Substitutions in an antibody Fv designed against Rpo5

The target is DNA-directed RNA polymerase subunit Rpo5 from the TACK group.

Target sequence: MKKKIDILEHELVPKHEVLDPKEAAEVLKNLGLHPWQLPWISIDDPVVKAIGAKPGDIVRIYRKSPTAGTSIAYRYVVVDVTKKTEA

Starting Fv, numbered sequentially along each of its heavy (H:) and light (L:) chains: VH: EVQLVQSGAEVKKPGASVKVSCKASGYTSLGAFIHWVRQAPGQGLEWIGGILAYFGKAYYRRKFQGRVTMTADTSTSTVYMELSSLRSEDTAVYYCARNRFTRNKSPAPLYYWGQGTLVTVSS VL: DVQVTQSPSSLSASVGDRVTITCRSSQSLLNDFLDNAASWYLHKPGKAPQLLIYDASTRASGVPDRFSGSGSGTDFTLTISSLQPEDFATYYCLQSHMGGLTFGQGTKVEIK

Here is the predicted structure of the unmutated complex.
Amino acid sequence: MKKKIDILEHELVPKHEVLDPKEAAEVLKNLGLHPWQLPWISIDDPVVKAIGAKPGDIVRIYRKSPTAGTSIAYRYVVVDVTKKTEA
Amino acid sequence: EVQLVQSGAEVKKPGASVKVSCKASGYTSLGAFIHWVRQAPGQGLEWIGGILAYFGKAYYRRKFQGRVTMTADTSTSTVYMELSSLRSEDTAVYYCARNRFTRNKSPAPLYYWGQGTLVTVSS
Amino acid sequence: DVQVTQSPSSLSASVGDRVTITCRSSQSLLNDFLDNAASWYLHKPGKAPQLLIYDASTRASGVPDRFSGSGSGTDFTLTISSLQPEDFATYYCLQSHMGGLTFGQGTKVEIK
Repeated sequence: MKKKIDILEHELVPKHEVLDPKEAAEVLKNLGLHPWQLPWISIDDPVVKAIGAKPGDIVRIYRKSPTAGTSIAYRYVVVDVTKKTEA
Repeated sequence: EVQLVQSGAEVKKPGASVKVSCKASGYTSLGAFIHWVRQAPGQGLEWIGGILAYFGKAYYRRKFQGRVTMTADTSTSTVYMELSSLRSEDTAVYYCARNRFTRNKSPAPLYYWGQGTLVTVSS
Repeated sequence: DVQVTQSPSSLSASVGDRVTITCRSSQSLLNDFLDNAASWYLHKPGKAPQLLIYDASTRASGVPDRFSGSGSGTDFTLTISSLQPEDFATYYCLQSHMGGLTFGQGTKVEIK
């Protein structure tokens, strides 16, 4: 089945951006959180690859919904444990 | 799969220090967080702190600040917890535990557990 | 420092009973960006703890569907819909906050 929707017609497409270190530190301070307390996103996630985020980066996600307007989420970029962890 | 293997049981006198190791089989990737949790006899589980092993950055529960040090040796996939100025109430089983990433969800904070290390502090 | 209180501290129940354990923190742990992040663990003597529920309501792999979690903010609940003989254990909730992680004091579930 082909991709069924034009992004502009049928769903909100979340924007993802990598925070620079100063902005990341400020966000964490304002939230009162350490990076490891954020929800995580894998370095192997297709969106993470596309925006070039690196392990340890914080990614900001701009979500749009039909009912709530724009909301913001944060994710910490990790390299997860792999079953083949020997390099 | 990840396995966590801890060093063996220790018997210590009050005032001494103990250093417990936790070796992860399988390469611990960047961003992995190793927690330390203990359980004293007849007590519940108590979080001590943890370390971002790749970065060597440790975080301690306030109760333990000044007495605990956590370090990592990434070349051997091993983290260490050292607790100093031991008292009898530090007698406990000490566990290392590690998170697991779940795709598109928040990680399970204590998914993989070591077998535990009994530390006995007696006069 | 954040305190996390479980209720009850212990209970006795029969096989087949519904069991509910609550977990309350002294501070709200959530903002819109924090993992809403009670997790629940089963602990039997001589064994390491075992993860049951994370992210308040997500069952860990291999956990039977009689275990469910709910809640948000400062109040979270673990429910065992039909208690089985293998479910007698001590249960701990764990909540995340700025100072780290805090376990509840535990709930011992004994089978009558």

All structures and binding effects described here are computed, not measured.

1. What H:Phe33Tyr produces is weaker predicted binding. In the parent sequence, this CDR-H1 phenylalanine rests against target Trp36. Tyrosine adds only a hydroxyl, yet the variant cannot be placed reliably on the target, suggesting that the site tolerates little extra bulk or polarity. Phenylalanine stays.

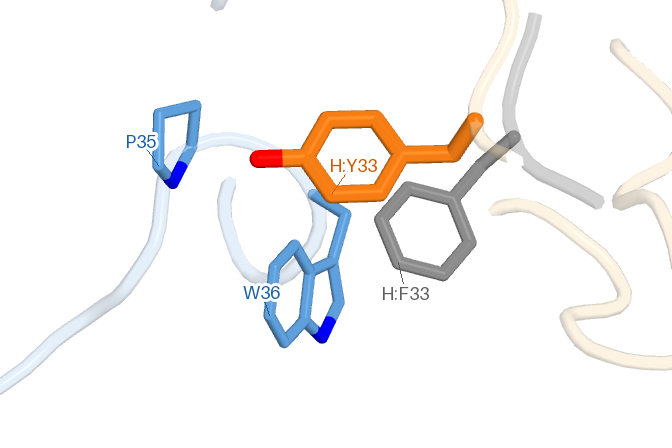
H:Phe33Tyr beside target Pro35 and Trp36, with the old side chain in gray, the new one in orange and target residues in blue. Here and below, any dashes link polar atoms that lie close in one sampled model; only those that persist from model to model count as bonds in the text.

2. Once H:Gly31Ile is in place, the Fv is predicted to bind about as before. Glycine only grazes target Trp40, whereas isoleucine lies against target Val78 and Val79. Neighbouring H:Leu30 loses its own contact with Val79, so one hydrophobic contact may simply replace another. The parent sequence is unchanged.

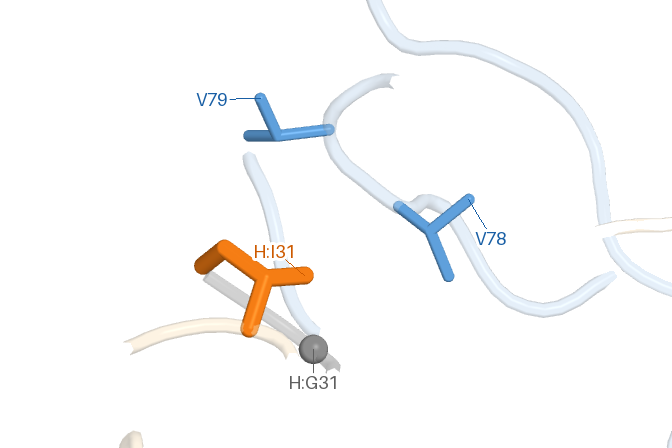
H:Gly31Ile with target Val78 and Val79.

3. With H:Phe55Asn, the Fv is expected to hold the target more firmly. The CDR-H2 phenylalanine only brushes target Tyr76, and asparagine makes no lasting contact. The pose shifts, however: L:Asp32 forms a salt bridge with target Arg75, and the backbones of L:Gly99 and L:Gly100 hydrogen-bond to target Gln37, while L:Phe33 leaves target Ala73. The benefit therefore appears indirect. The substitution enters the parent sequence.

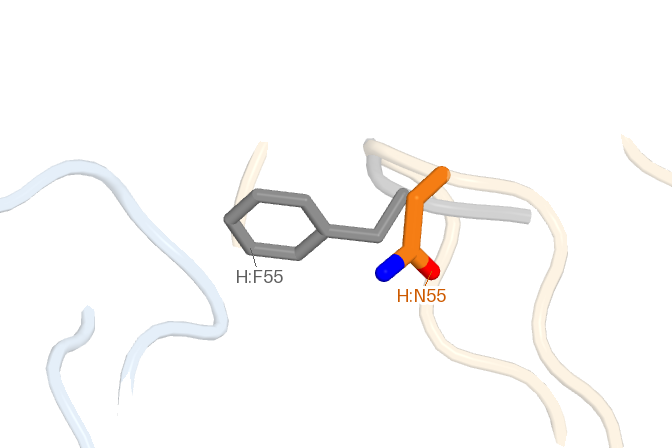
H:Phe55Asn, with the old binder laid onto the new pose and no target residue near enough to draw.

4. H:His35Met lowers predicted affinity. Methionine touches target Trp36 as histidine does, but the L:Asp32 salt bridge and the bond from L:Gly99 to target Gln37 disappear. A flexible chain may set the pose less precisely than the compact, polar ring. Histidine is kept.

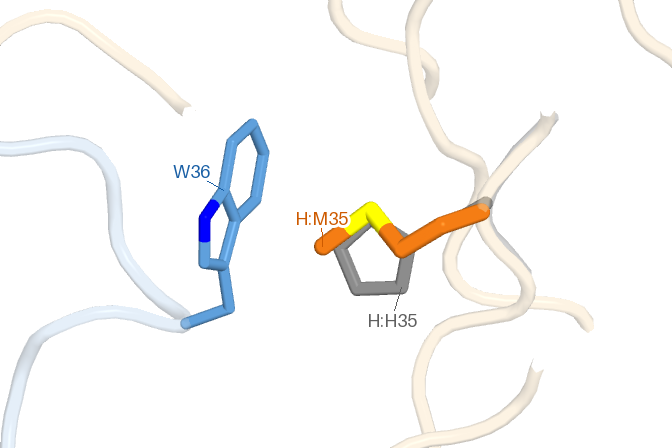
H:His35Met next to target Trp36.

5. Once L:Ser96Leu/L:Gly100Tyr is introduced, the modelled Fv binds more loosely. Both original CDR-L3 residues hydrogen-bond through their backbones to target Gln37, and the variant has no dependable pose. Larger side chains may crowd or reshape the loop, though neither substitution can be blamed alone. Both are dropped.

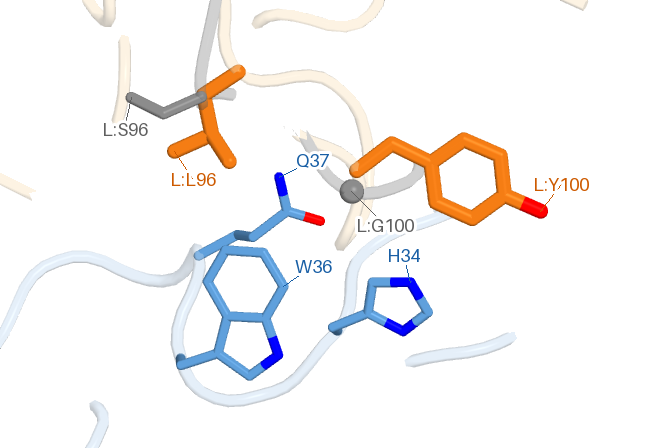
L:Ser96Leu/L:Gly100Tyr laid onto the earlier pose, with target His34, Trp36 and Gln37.

6. With H:His35Phe/L:Met98Arg, the predicted hold on the target is less firm. H:Phe35 still meets target Trp36, while L:98 trades packing against target Gly32 for a hydrogen bond to the backbone of target Leu31. The pose moves, separating H:Phe101 from target Ser42 and breaking the L:Asp32 salt bridge. These losses may outweigh the new bond, and the pair is set aside.

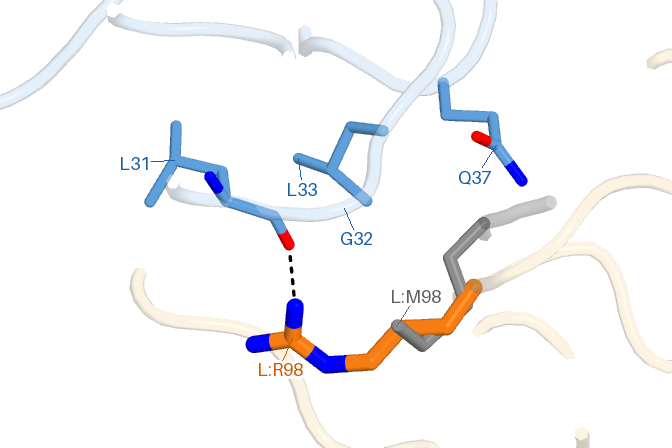
L:Met98Arg among target Leu31, Gly32, Leu33 and Gln37.

7. What H:Phe33Trp produces is much weaker predicted binding. Where phenylalanine fits against target Trp36, tryptophan yields no credible complex. It is larger than tyrosine and costs more, which is consistent with limited room at this position. The parent sequence stands.

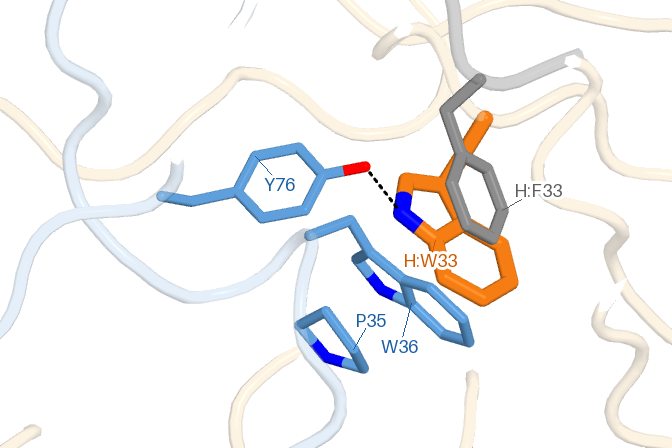
H:Phe33Trp with target Pro35, Trp36 and Tyr76.

8. Once H:Tyr27Phe/H:Phe33Trp is made, the Fv is computed to bind far more loosely. In the parent sequence, H:Tyr27 lies against target Val79 and Val81, and H:Phe33 against target Trp36; the variant's placement is uncertain. H:Phe33Trp alone causes a large loss, so little can be inferred about removing the H:Tyr27 hydroxyl. Neither is retained.

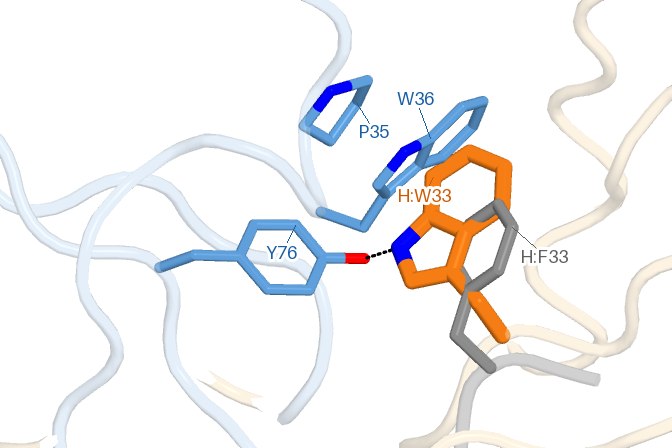
The H:Phe33Trp member of the pair, near target Pro35, Trp36 and Tyr76.

9. With H:Asn99Gln, the Fv is expected to grip the target less firmly. This CDR-H3 asparagine sits against target Trp40. Glutamine keeps the amide but adds a methylene, and no trustworthy pose results, suggesting that side-chain length matters here. Asparagine remains.

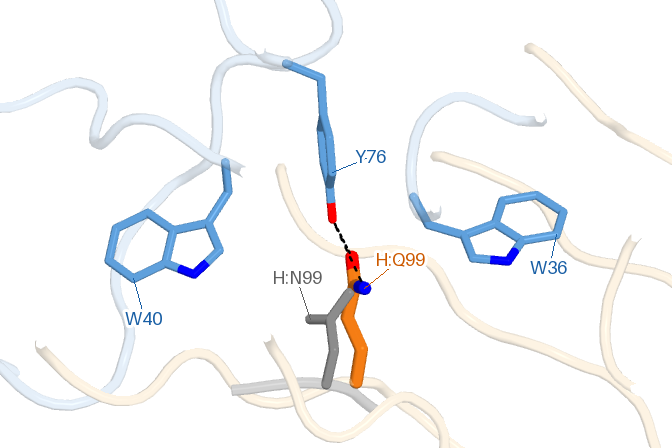
H:Asn99Gln with target Trp36, Trp40 and Tyr76.

10. H:Tyr59Met/L:His97Asn produces a large fall in predicted affinity. The CDR-H2 tyrosine spans target His34, Pro35 and Trp36, whereas L:His97 only skims target Leu33 and Gln37. Loss of the broad aromatic face is a plausible cause, but the variant has no reliable pose and the two effects are not separated. The pair is discarded.

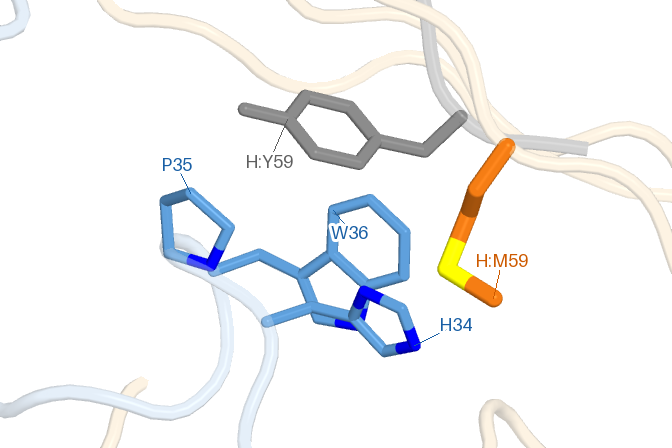
H:Tyr59Met beside target His34, Pro35 and Trp36.

11. Once the Fv carries H:Phe33Leu/L:Leu101Thr, it is predicted to bind more loosely. Both original residues press against target Trp36. Leucine at H:33 keeps that contact, but the smaller, more polar threonine hardly reaches it. In the shifted pose, L:Phe33 and L:Leu34 meet target Leu31 and Leu33, respectively, while target Arg75 loses its salt bridge and packing, and target Gln37 its bond to L:Ser96. Looser enclosure of Trp36 may underlie the shift. Neither substitution is kept.

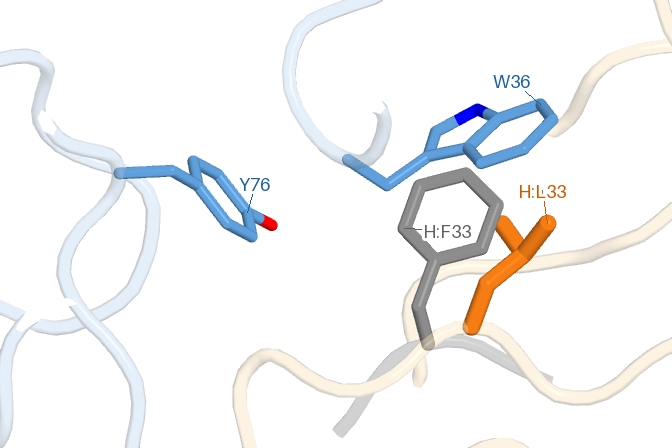
H:Phe33Leu with target Trp36 and Tyr76.

12. With H:Tyr59Gly/H:Arg103Asn, the modelled hold weakens. Glycine removes the ring that covers target His34, Pro35 and Trp36, while the replaced arginine has only a glancing contact with target Ser42. No clear pose emerges. As in step 10, loss of H:Tyr59 is suspected but not isolated, and the parent sequence stays.

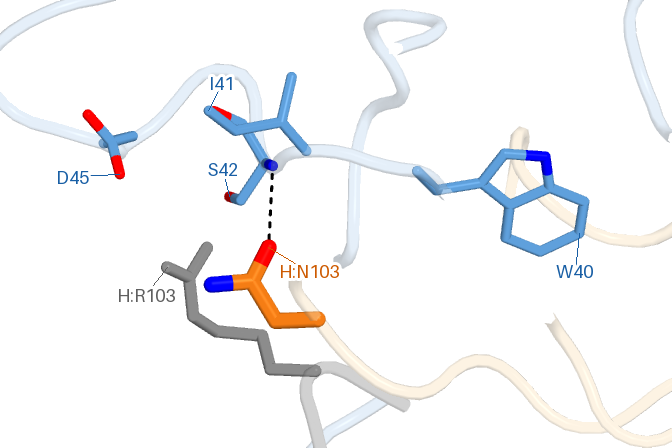
H:Arg103Asn near target Trp40, Ile41, Ser42 and Asp45.

13. What H:Leu52Tyr/H:Tyr111Asp produces is tighter predicted binding. In CDR-H2, leucine contacts target Tyr76; tyrosine keeps that contact, reaches target Pro55 and hydrogen-bonds to the backbone of target Val79. H:Asn104 and H:Lys105 gain backbone-to-backbone bonds with target Trp40, although H:Arg98 leaves target Val81. Neither residue at H:111 contacts the target steadily. The longer, hydroxyl-tipped ring at H:52 offers the more direct explanation, but H:Asp111 could act by reshaping CDR-H3. Both join the parent sequence.

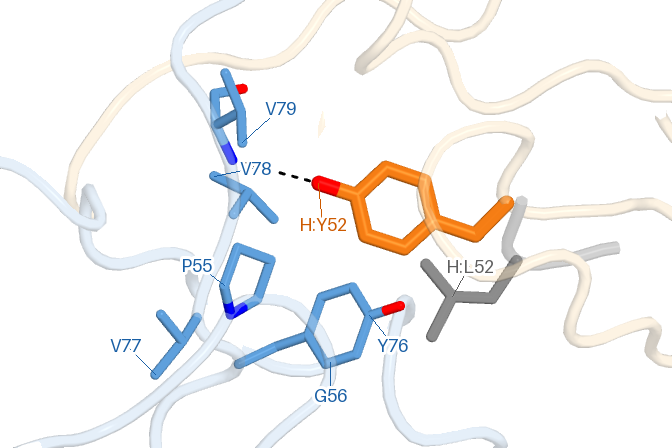
H:Leu52Tyr with target Pro55, Gly56 and Tyr76 through Val79.

14. Once H:Phe33Thr is introduced, the Fv is expected to bind much more loosely. Threonine still touches target Trp36, but three backbone hydrogen bonds vanish: H:Lys105 to target Trp40, L:Ser96 to target Gln37 and L:Gly99 to target Gly32. A small side chain probably underfills a site that larger ones overfill, unsettling both chains. Phenylalanine is retained.

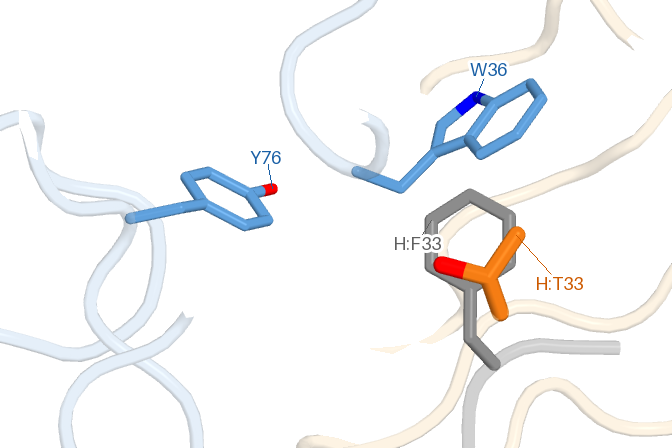
H:Phe33Thr beside target Trp36 and Tyr76.

15. With L:Asn31Phe, the Fv is predicted to hold the target far more firmly. The CDR-L1 asparagine scarcely reaches target Pro39, whereas phenylalanine settles against target Leu31 and Leu33. Covering these nonpolar side chains with a ring probably supplies much of the gain. H:Arg98 also regains target Val81, and H:Ser106 and L:Ser96 form new hydrogen bonds with target Gln37. In exchange, the backbones of L:Ser96 and L:Gly99 release Gln37, and L:Phe33 leaves target Arg75. The substitution is kept.

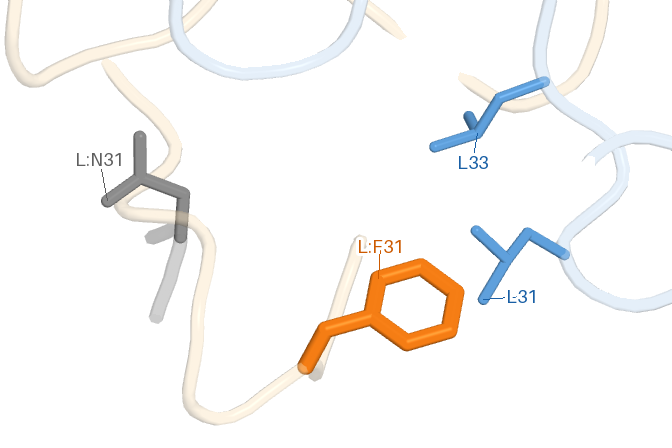
L:Asn31Phe with target Leu31 and Leu33, the old binder laid onto the new pose.

The best design overall carries H:Leu52Tyr/H:Phe55Asn/H:Tyr111Asp/L:Asn31Phe. Its interface is modelled with confidence, and its predicted binding is far stronger than that of the starting Fv.

Final sequence: VH: EVQLVQSGAEVKKPGASVKVSCKASGYTSLGAFIHWVRQAPGQGLEWIGGIYAYNGKAYYRRKFQGRVTMTADTSTSTVYMELSSLRSEDTAVYYCARNRFTRNKSPAPLDYWGQGTLVTVSS VL: DVQVTQSPSSLSASVGDRVTITCRSSQSLLFDFLDNAASWYLHKPGKAPQLLIYDASTRASGVPDRFSGSGSGTDFTLTISSLQPEDFATYYCLQSHMGGLTFGQGTKVEIK

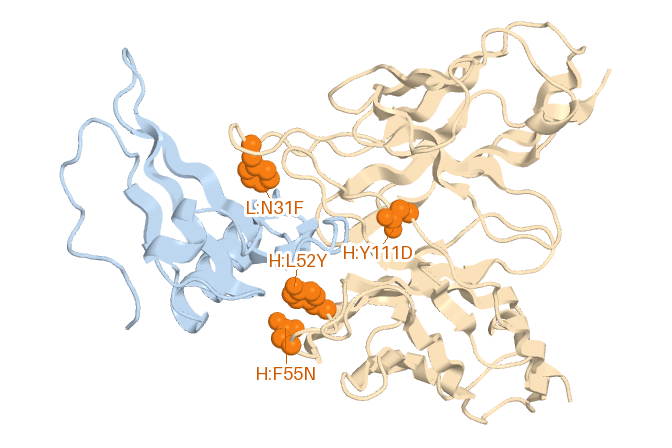
The final complex, with the target in pale blue, the binder in pale orange and side chains that differ from the start as orange spheres.

The predictions favor a binder that fits closely around target Trp36 and Trp40. Trp36 is enclosed by the rings of H:Phe33, H:His35, H:Trp47 and H:Tyr59, together with aliphatic L:Leu101. Trp40 meets H:Phe33, the short side chains of H:Asn99 and H:Ala108, and the ring of H:Phe101. Nearby, a CDR-L3 with serine at L:96 and glycines at L:99 and L:100 supplies hydrogen bonds to target Gly32, His34 and Gln37.

Around this core, they favor a hydrophobic ring at L:31 against target Leu31 and Leu33, and asparagine over phenylalanine at H:55. Tyrosine at H:52, tested only alongside H:Asp111, suits the patch formed by target Pro55, Tyr76 and the Val79 backbone. They argue against enlarging or shrinking H:Phe33, lengthening H:Asn99 or putting methionine at H:35. On the less certain evidence of paired substitutions, they also disfavor removing the H:Tyr59 ring and adding bulk at L:96 and L:100.